The target is a HEAT repeat domain-containing protein.

Target sequence: MHTPADHLELARTENDGRVLHRLVRSPYPFVWQALAANPHTPPAALLELSAARDSAWNDNRLLRLLAEHPRADRTVLRAVLDATAAVLAEGERPYAAVLALAGREELEAGEVERLGTLRGASARLRGLLARRLDSRAPDRA

Starting binder sequence: MNPRQQKRVARKLKRRSPALYKKLKRIAFEDTSSPNFSDEEIALMREIVGEEDPEKKSAREAYIAVIDALVLFPDVD

Folding the sequences together gives this model.
Amino acid sequence: MHTPADHLELARTENDGRVLHRLVRSPYPFVWQALAANPHTPPAALLELSAARDSAWNDNRLLRLLAEHPRADRTVLRAVLDATAAVLAEGERPYAAVLALAGREELEAGEVERLGTLRGASARLRGLLARRLDSRAPDRA
Amino acid sequence: MNPRQQKRVARKLKRRSPALYKKLKRIAFEDTSSPNFSDEEIALMREIVGEEDPEKKSAREAYIAVIDALVLFPDVD
Repeated sequence: MHTPADHLELARTENDGRVLHRLVRSPYPFVWQALAANPHTPPAALLELSAARDSAWNDNRLLRLLAEHPRADRTVLRAVLDATAAVLAEGERPYAAVLALAGREELEAGEVERLGTLRGASARLRGLLARRLDSRAPDRA
Repeated sequence: MNPRQQKRVARKLKRRSPALYKKLKRIAFEDTSSPNFSDEEIALMREIVGEEDPEKKSAREAYIAVIDALVLFPDVD
């Protein structure tokens, strides 16, 4: 028996990935964001969260949190990249998410650079994106 | 909705219907039972939320948005 506030507290404080994964079913953006900020949230839950939608503000914040998440693997980051691209193509400006993705070496620079070609991307964003991609280490092998 | 819009939703709800405000706060923090709302309560939630986020049109969307605002900003004036 849990209230919406109880779900938020669990999402913020729980460390059991199975419990955290079940909370993805919550209809509340504040739970989704708390899950995306919890370092213990497992990659499978992060992947499901990448498809969650509410409003431009909440969606952009969620995508940024997912892009920055320490447990986001390439599969999750690819899903966040695709979601961010769709939001840009609609003319929205999820720039924090774009720049967070640019810092992730799990993604190819070309994949992220392509975001700068989409409708929502301004010249200012393209400049910031290019700078962030240029600062990545050139060889990690 | 951004945090300013969420605070405005909570304040408008408290001002326009203190009874519904208290009912929704109980649902958010205390009561696990399934809520029932009158047509008037639904209309007020939809009106208040719609003023801040016109894309939120359905009763379900308005309800979720109100609970969201009340959990994040439980102590508005």

Every structure and effect described here comes from comparing computer predictions, with nothing measured in the lab.

## Mutant 1: I67E

What does I67E do in helix 4 of the starting binder, our first template?

Result: Predicted binding is much weaker. The binder's I67 rests against target P4 and Y28, and with glutamate there, the model finds no convincing placement for the binder. A charge is probably hard to accommodate against these largely nonpolar rings.

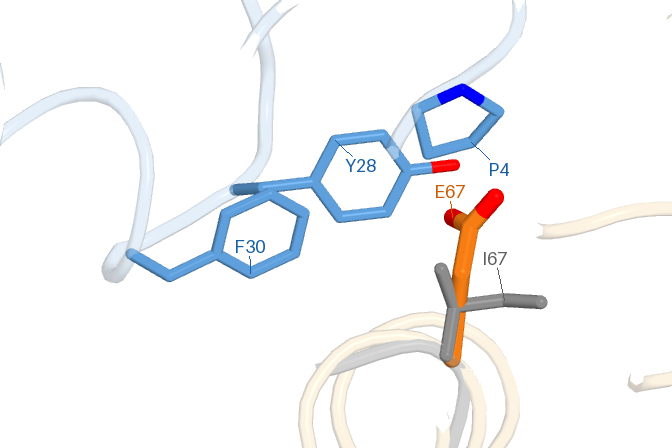
I67E, overlaid on the template's pose near target P4, Y28 and F30, with the old side chain gray, the new one orange and target residues blue. Here and below, any dashes link polar atoms that lie close in one sampled model; the discussion ignores those that don't recur across predictions.

## Mutant 2: E30R

What happens when E30R reverses a charge in the binder's helix 2?

Result: The change is predicted to weaken binding. Glutamate and arginine both only graze target T3, so the contacts offer no explanation. The template keeps E30.

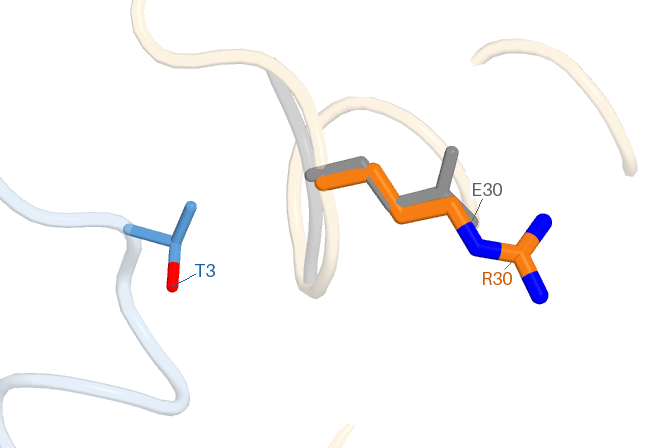
E30R beside target T3.

## Mutant 3: D31E

How does the binder respond to D31E, in the loop after helix 2?

Result: Predicted binding is reduced, and D31 stays. The charge is the same, as is the faint contact with target T3. The shorter aspartate may support the loop's shape better.

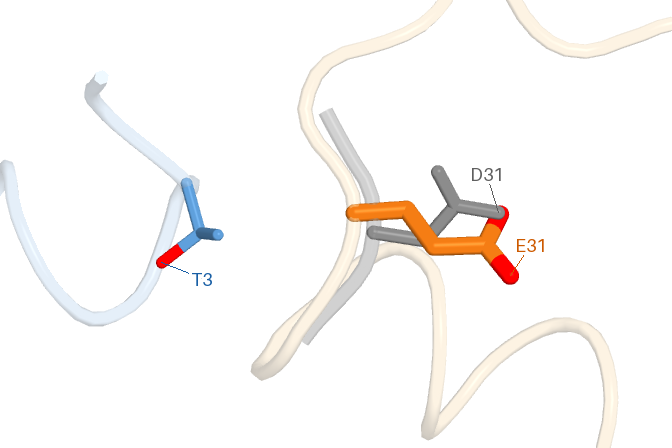
D31E beside target T3.

## Mutant 4: N2L

What about N2L, near the binder's N-terminus?

Result: This is predicted to be very harmful. Both side chains lie against target W57, so the loss may arise within the binder. Position 2 comes just before helix 1, where asparagine can cap a helix with a hydrogen bond and leucine cannot.

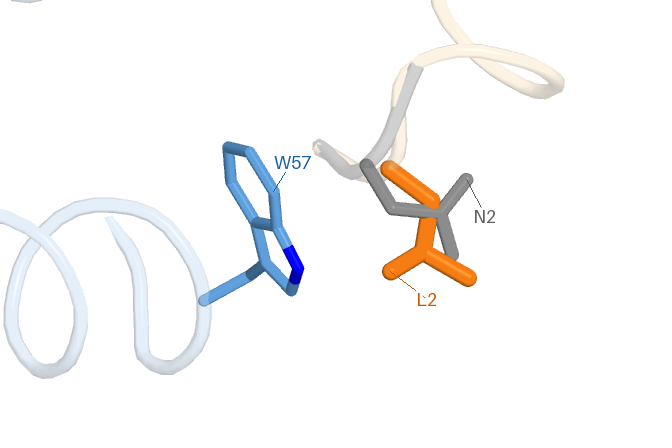
N2L next to target W57.

## Mutant 5: F29L

In the binder's helix 2, F29L trades an aromatic ring for an aliphatic side chain. What follows?

Result: Predicted binding is far weaker. F29 packs against target A5, whereas leucine only brushes T3 and A5. Binder A28 also loses its backbone hydrogen bond to target T3, although binder V71 gains a contact with target P4. The larger ring seems to help seat helix 2.

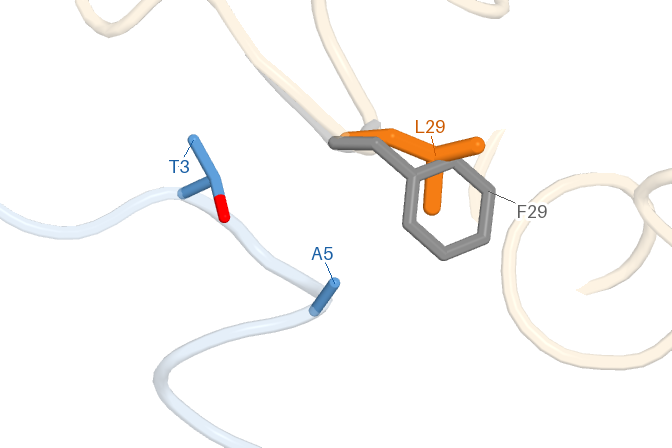
F29L with target T3 and A5.

## Mutant 6: M1Q

Does M1Q, at the binder's very first residue, make a difference?

Result: It is predicted to weaken binding. The backbone hydrogen bond to target S55 is present with either residue, leaving the preference for methionine unexplained. The template keeps M1.

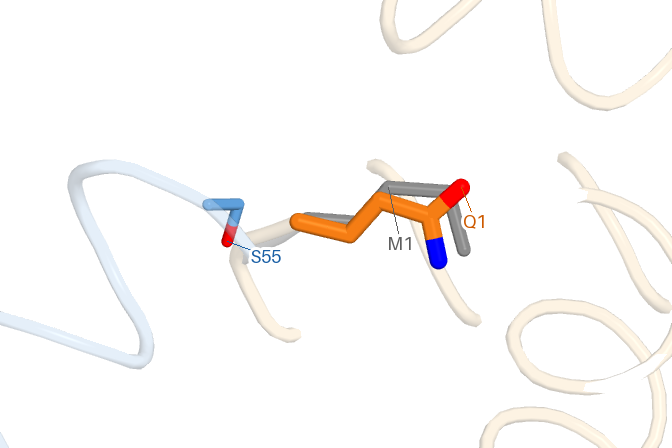
M1Q near target S55.

## Mutant 7: L72Y

What comes of putting an aromatic ring in the binder's helix 4 with L72Y?

Result: Predicted binding is reduced. Tyrosine leans on target F30 as leucine did, and binder I67 now reaches F30 too. Despite that added contact, the bulkier, more polar side chain apparently fits less well, so L72 remains.

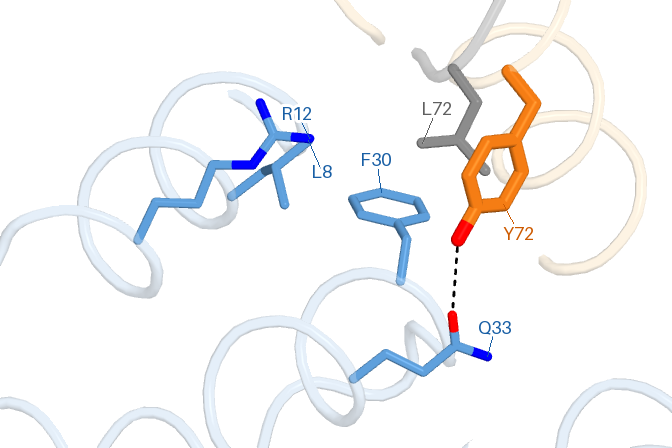
L72Y among target L8, R12, F30 and Q33.

## Mutant 8: N2S

Back at binder position 2, how does N2S fare?

Result: Predicted binding is essentially unchanged, and the template keeps N2. Serine preserves the contact with target W57. Like asparagine, and unlike leucine, it is small, polar and good at capping helices, which suggests that these properties matter here.

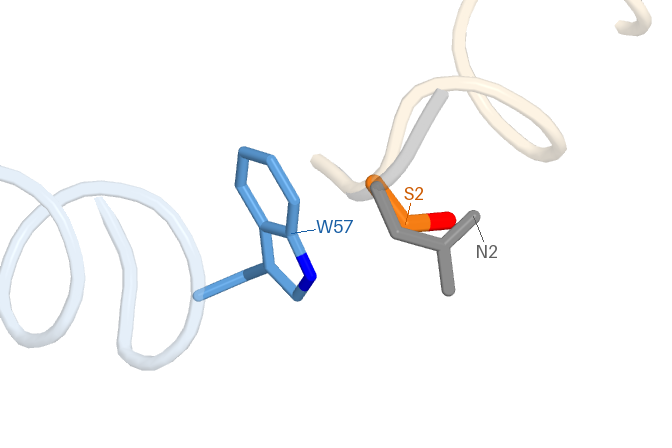
N2S next to target W57.

## Mutant 9: V71A

What is the effect of trimming a side chain in the binder's helix 4 with V71A?

Result: The change is predicted to weaken binding severely. V71 sits against target F30, and the alanine version yields no reliable model of the complex. Removing two methyl groups probably leaves a gap in the hydrophobic packing.

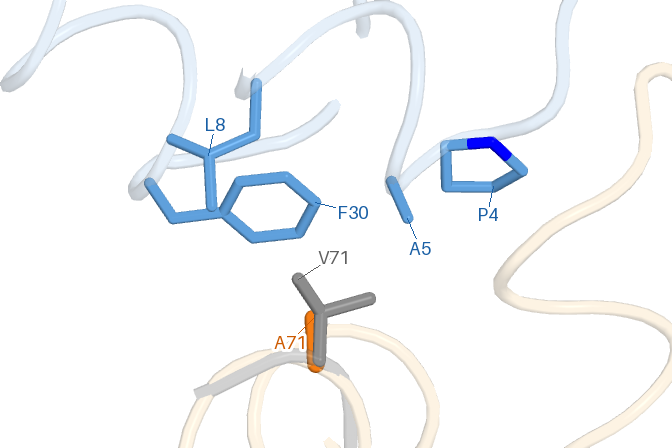
V71A, overlaid on the template's pose near target P4, A5, L8 and F30.

## Mutant 10: D68M

D68M replaces an acid in the binder's helix 4 with a long nonpolar side chain. How does it compare?

Result: It is predicted to be harmless but no real gain, so it is not kept. Aspartate contacts target F30, while methionine reaches both P29 and F30. Any benefit from the extra contact may be offset by the cost of fitting in a long, flexible chain.

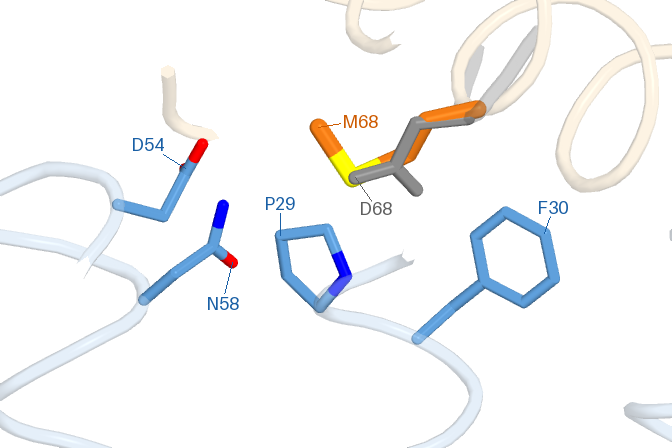
D68M with target P29, F30, D54 and N58.

## Mutant 11: I27L

What does swapping isomers with I27L do in the binder's helix 2?

Result: Predicted binding is improved, and this mutant becomes the template. Both residues make only glancing contact with target T3 and P4, so the contacts don't account for the gain. Leucine generally favors helices more than isoleucine does, and it may steady the segment carrying binder A28 and F29.

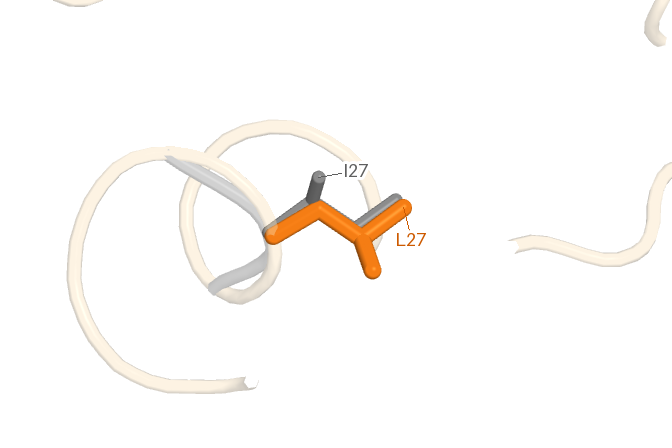
I27L, with no target residue close enough to be drawn.

## Mutant 12: K56Y

With L27 in place, what does K56Y do in the binder loop before helix 4?

Result: Predicted binding is weaker, so K56 stays. Lysine forms a salt bridge with target D54 and a hydrogen bond to its backbone. Tyrosine packs against and hydrogen-bonds to target D54 and S55, while binder E55 gains a contact with target S55 and a hydrogen bond to the backbone of target A56. These additions apparently fail to make up for the lost charge pair.

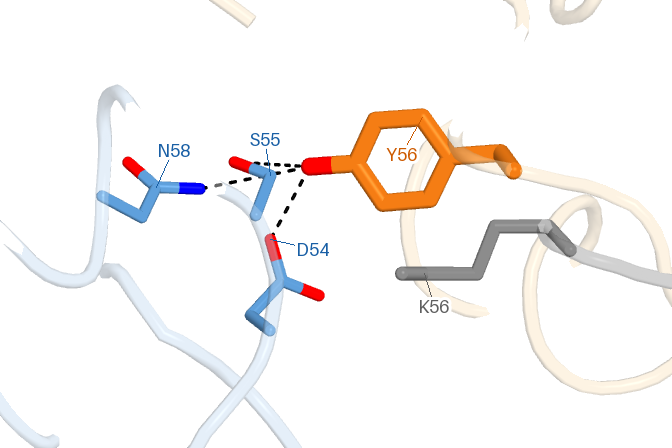
K56Y with target D54, S55 and N58.

## Mutant 13: I64T

How does the binder's helix 4 take to a hydroxyl group, introduced by I64T?

Result: The change is predicted to be strongly harmful. Threonine touches target P27 and Y28 just as isoleucine does. Being smaller and more polar, though, it probably covers those rings less effectively.

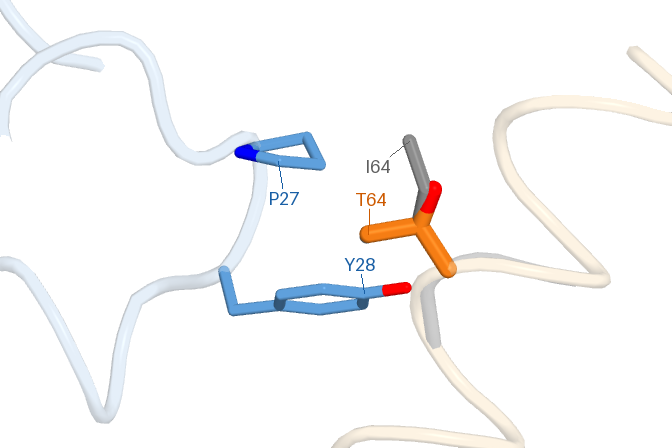
I64T against target P27 and Y28.

## Mutant 14: A28P

What happens with A28P, in the binder's helix 2?

Result: Predicted binding is greatly reduced. The backbone of binder A28 hydrogen-bonds to the backbone of target A5, and with proline no trustworthy bound arrangement emerges. Proline is rigid and lacks an amide hydrogen, so it likely distorts the helix just where the two backbones meet.

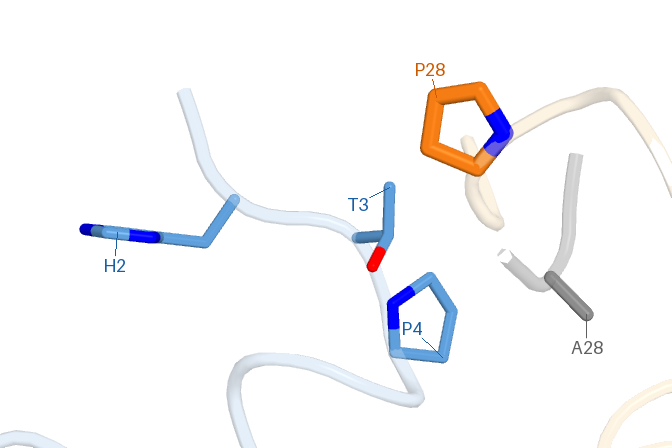
A28P, overlaid on the template's pose near target H2, T3 and P4.

## Mutant 15: G50L

Does adding a side chain with G50L, in the binder's helix 3, matter?

Result: It is predicted to weaken binding, and G50 is retained. Neither residue makes consistent contact with the target. The effect is presumably indirect, perhaps because glycine permits a backbone shape that leucine resists.

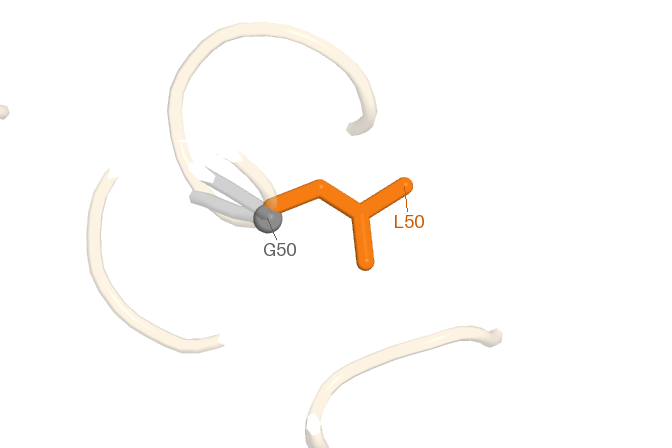
G50L, with no target residue close enough to be drawn.

## Mutant 16: D68S

Returning to binder position 68, what does D68S do?

Result: Predicted binding is much stronger, and the template now carries both I27L and D68S. Serine contacts target F30, as aspartate did. Removing a charge beside that ring may help, but methionine was also neutral and brought no gain on the earlier template. The likeliest reading is that this spot prefers a residue that is both small and uncharged.

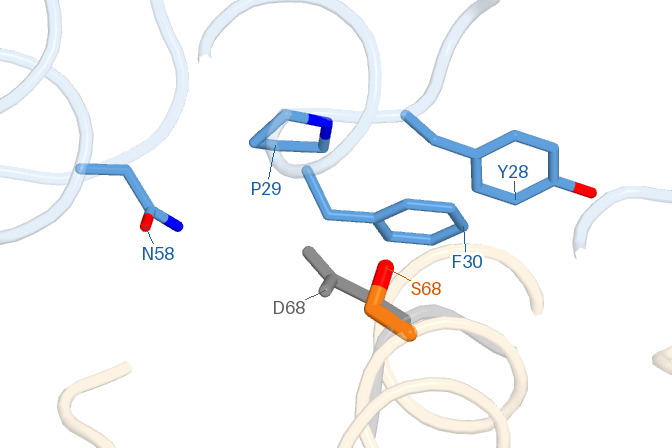
D68S with target Y28, P29, F30 and N58.

## Mutant 17: I67W

How does I67W, which enlarges a side chain in the binder's helix 4, turn out?

Result: Predicted binding is far weaker, so I67 stays. Tryptophan still lies against target P4 and Y28, but its broad ring system may crowd them. Together with I67E, this suggests a site that selects for size as well as nonpolar character.

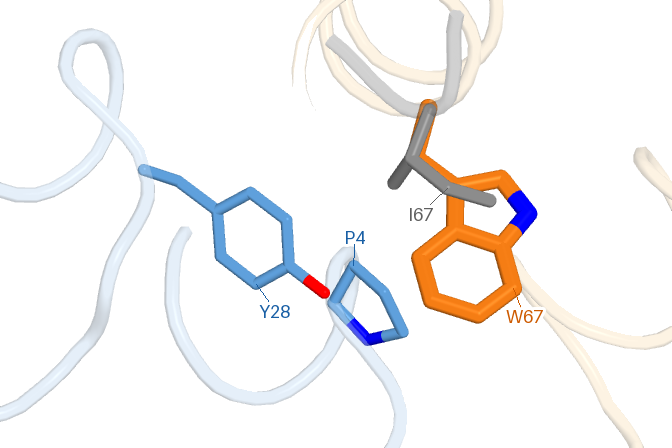
I67W against target P4 and Y28.

## What the target wants

The best design overall carries I27L and D68S. It is predicted to bind much more strongly than the starting binder, with a confidently modelled interface.

Final binder sequence: MNPRQQKRVARKLKRRSPALYKKLKRLAFEDTSSPNFSDEEIALMREIVGEEDPEKKSAREAYIAVISALVLFPDVD

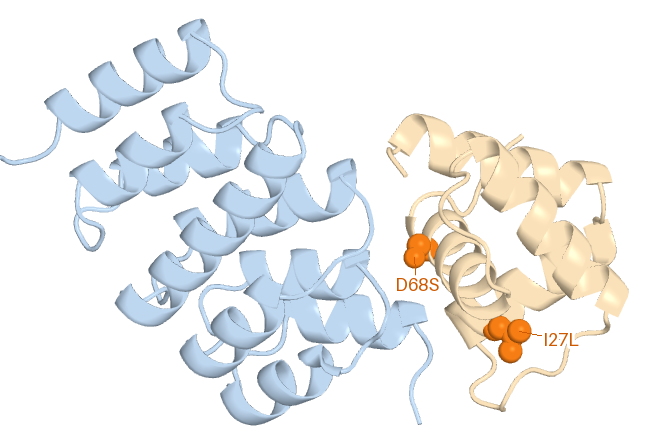
The final complex, with the target pale blue, the binder pale orange and the changed side chains, L27 and S68, as orange spheres.

The predictions favor medium-sized aliphatic side chains along the binder's helix 4: I64 on target P27 and Y28, I67 on P4 and Y28, and V71 and L72 on F30. Among them, binder position 68 does best with a small, neutral serine.

In the binder's helix 2, they favor leucine at 27, the ring of F29 against target A5, and alanine at 28, whose backbone hydrogen-bonds to target T3 and A5. Elsewhere, the preferences are for a positive K56 opposite target D54 and a small polar residue at binder position 2, beside target W57. Binder M1, E30, D31 and G50 are also worth keeping, though their contacts don't show why.

The models argue against adding charge or bulky rings at the aliphatic positions, shrinking I64 or V71, and putting proline at 28. Extra contacts alone are a poor guide: L72Y and K56Y both add some, yet both are predicted to weaken binding.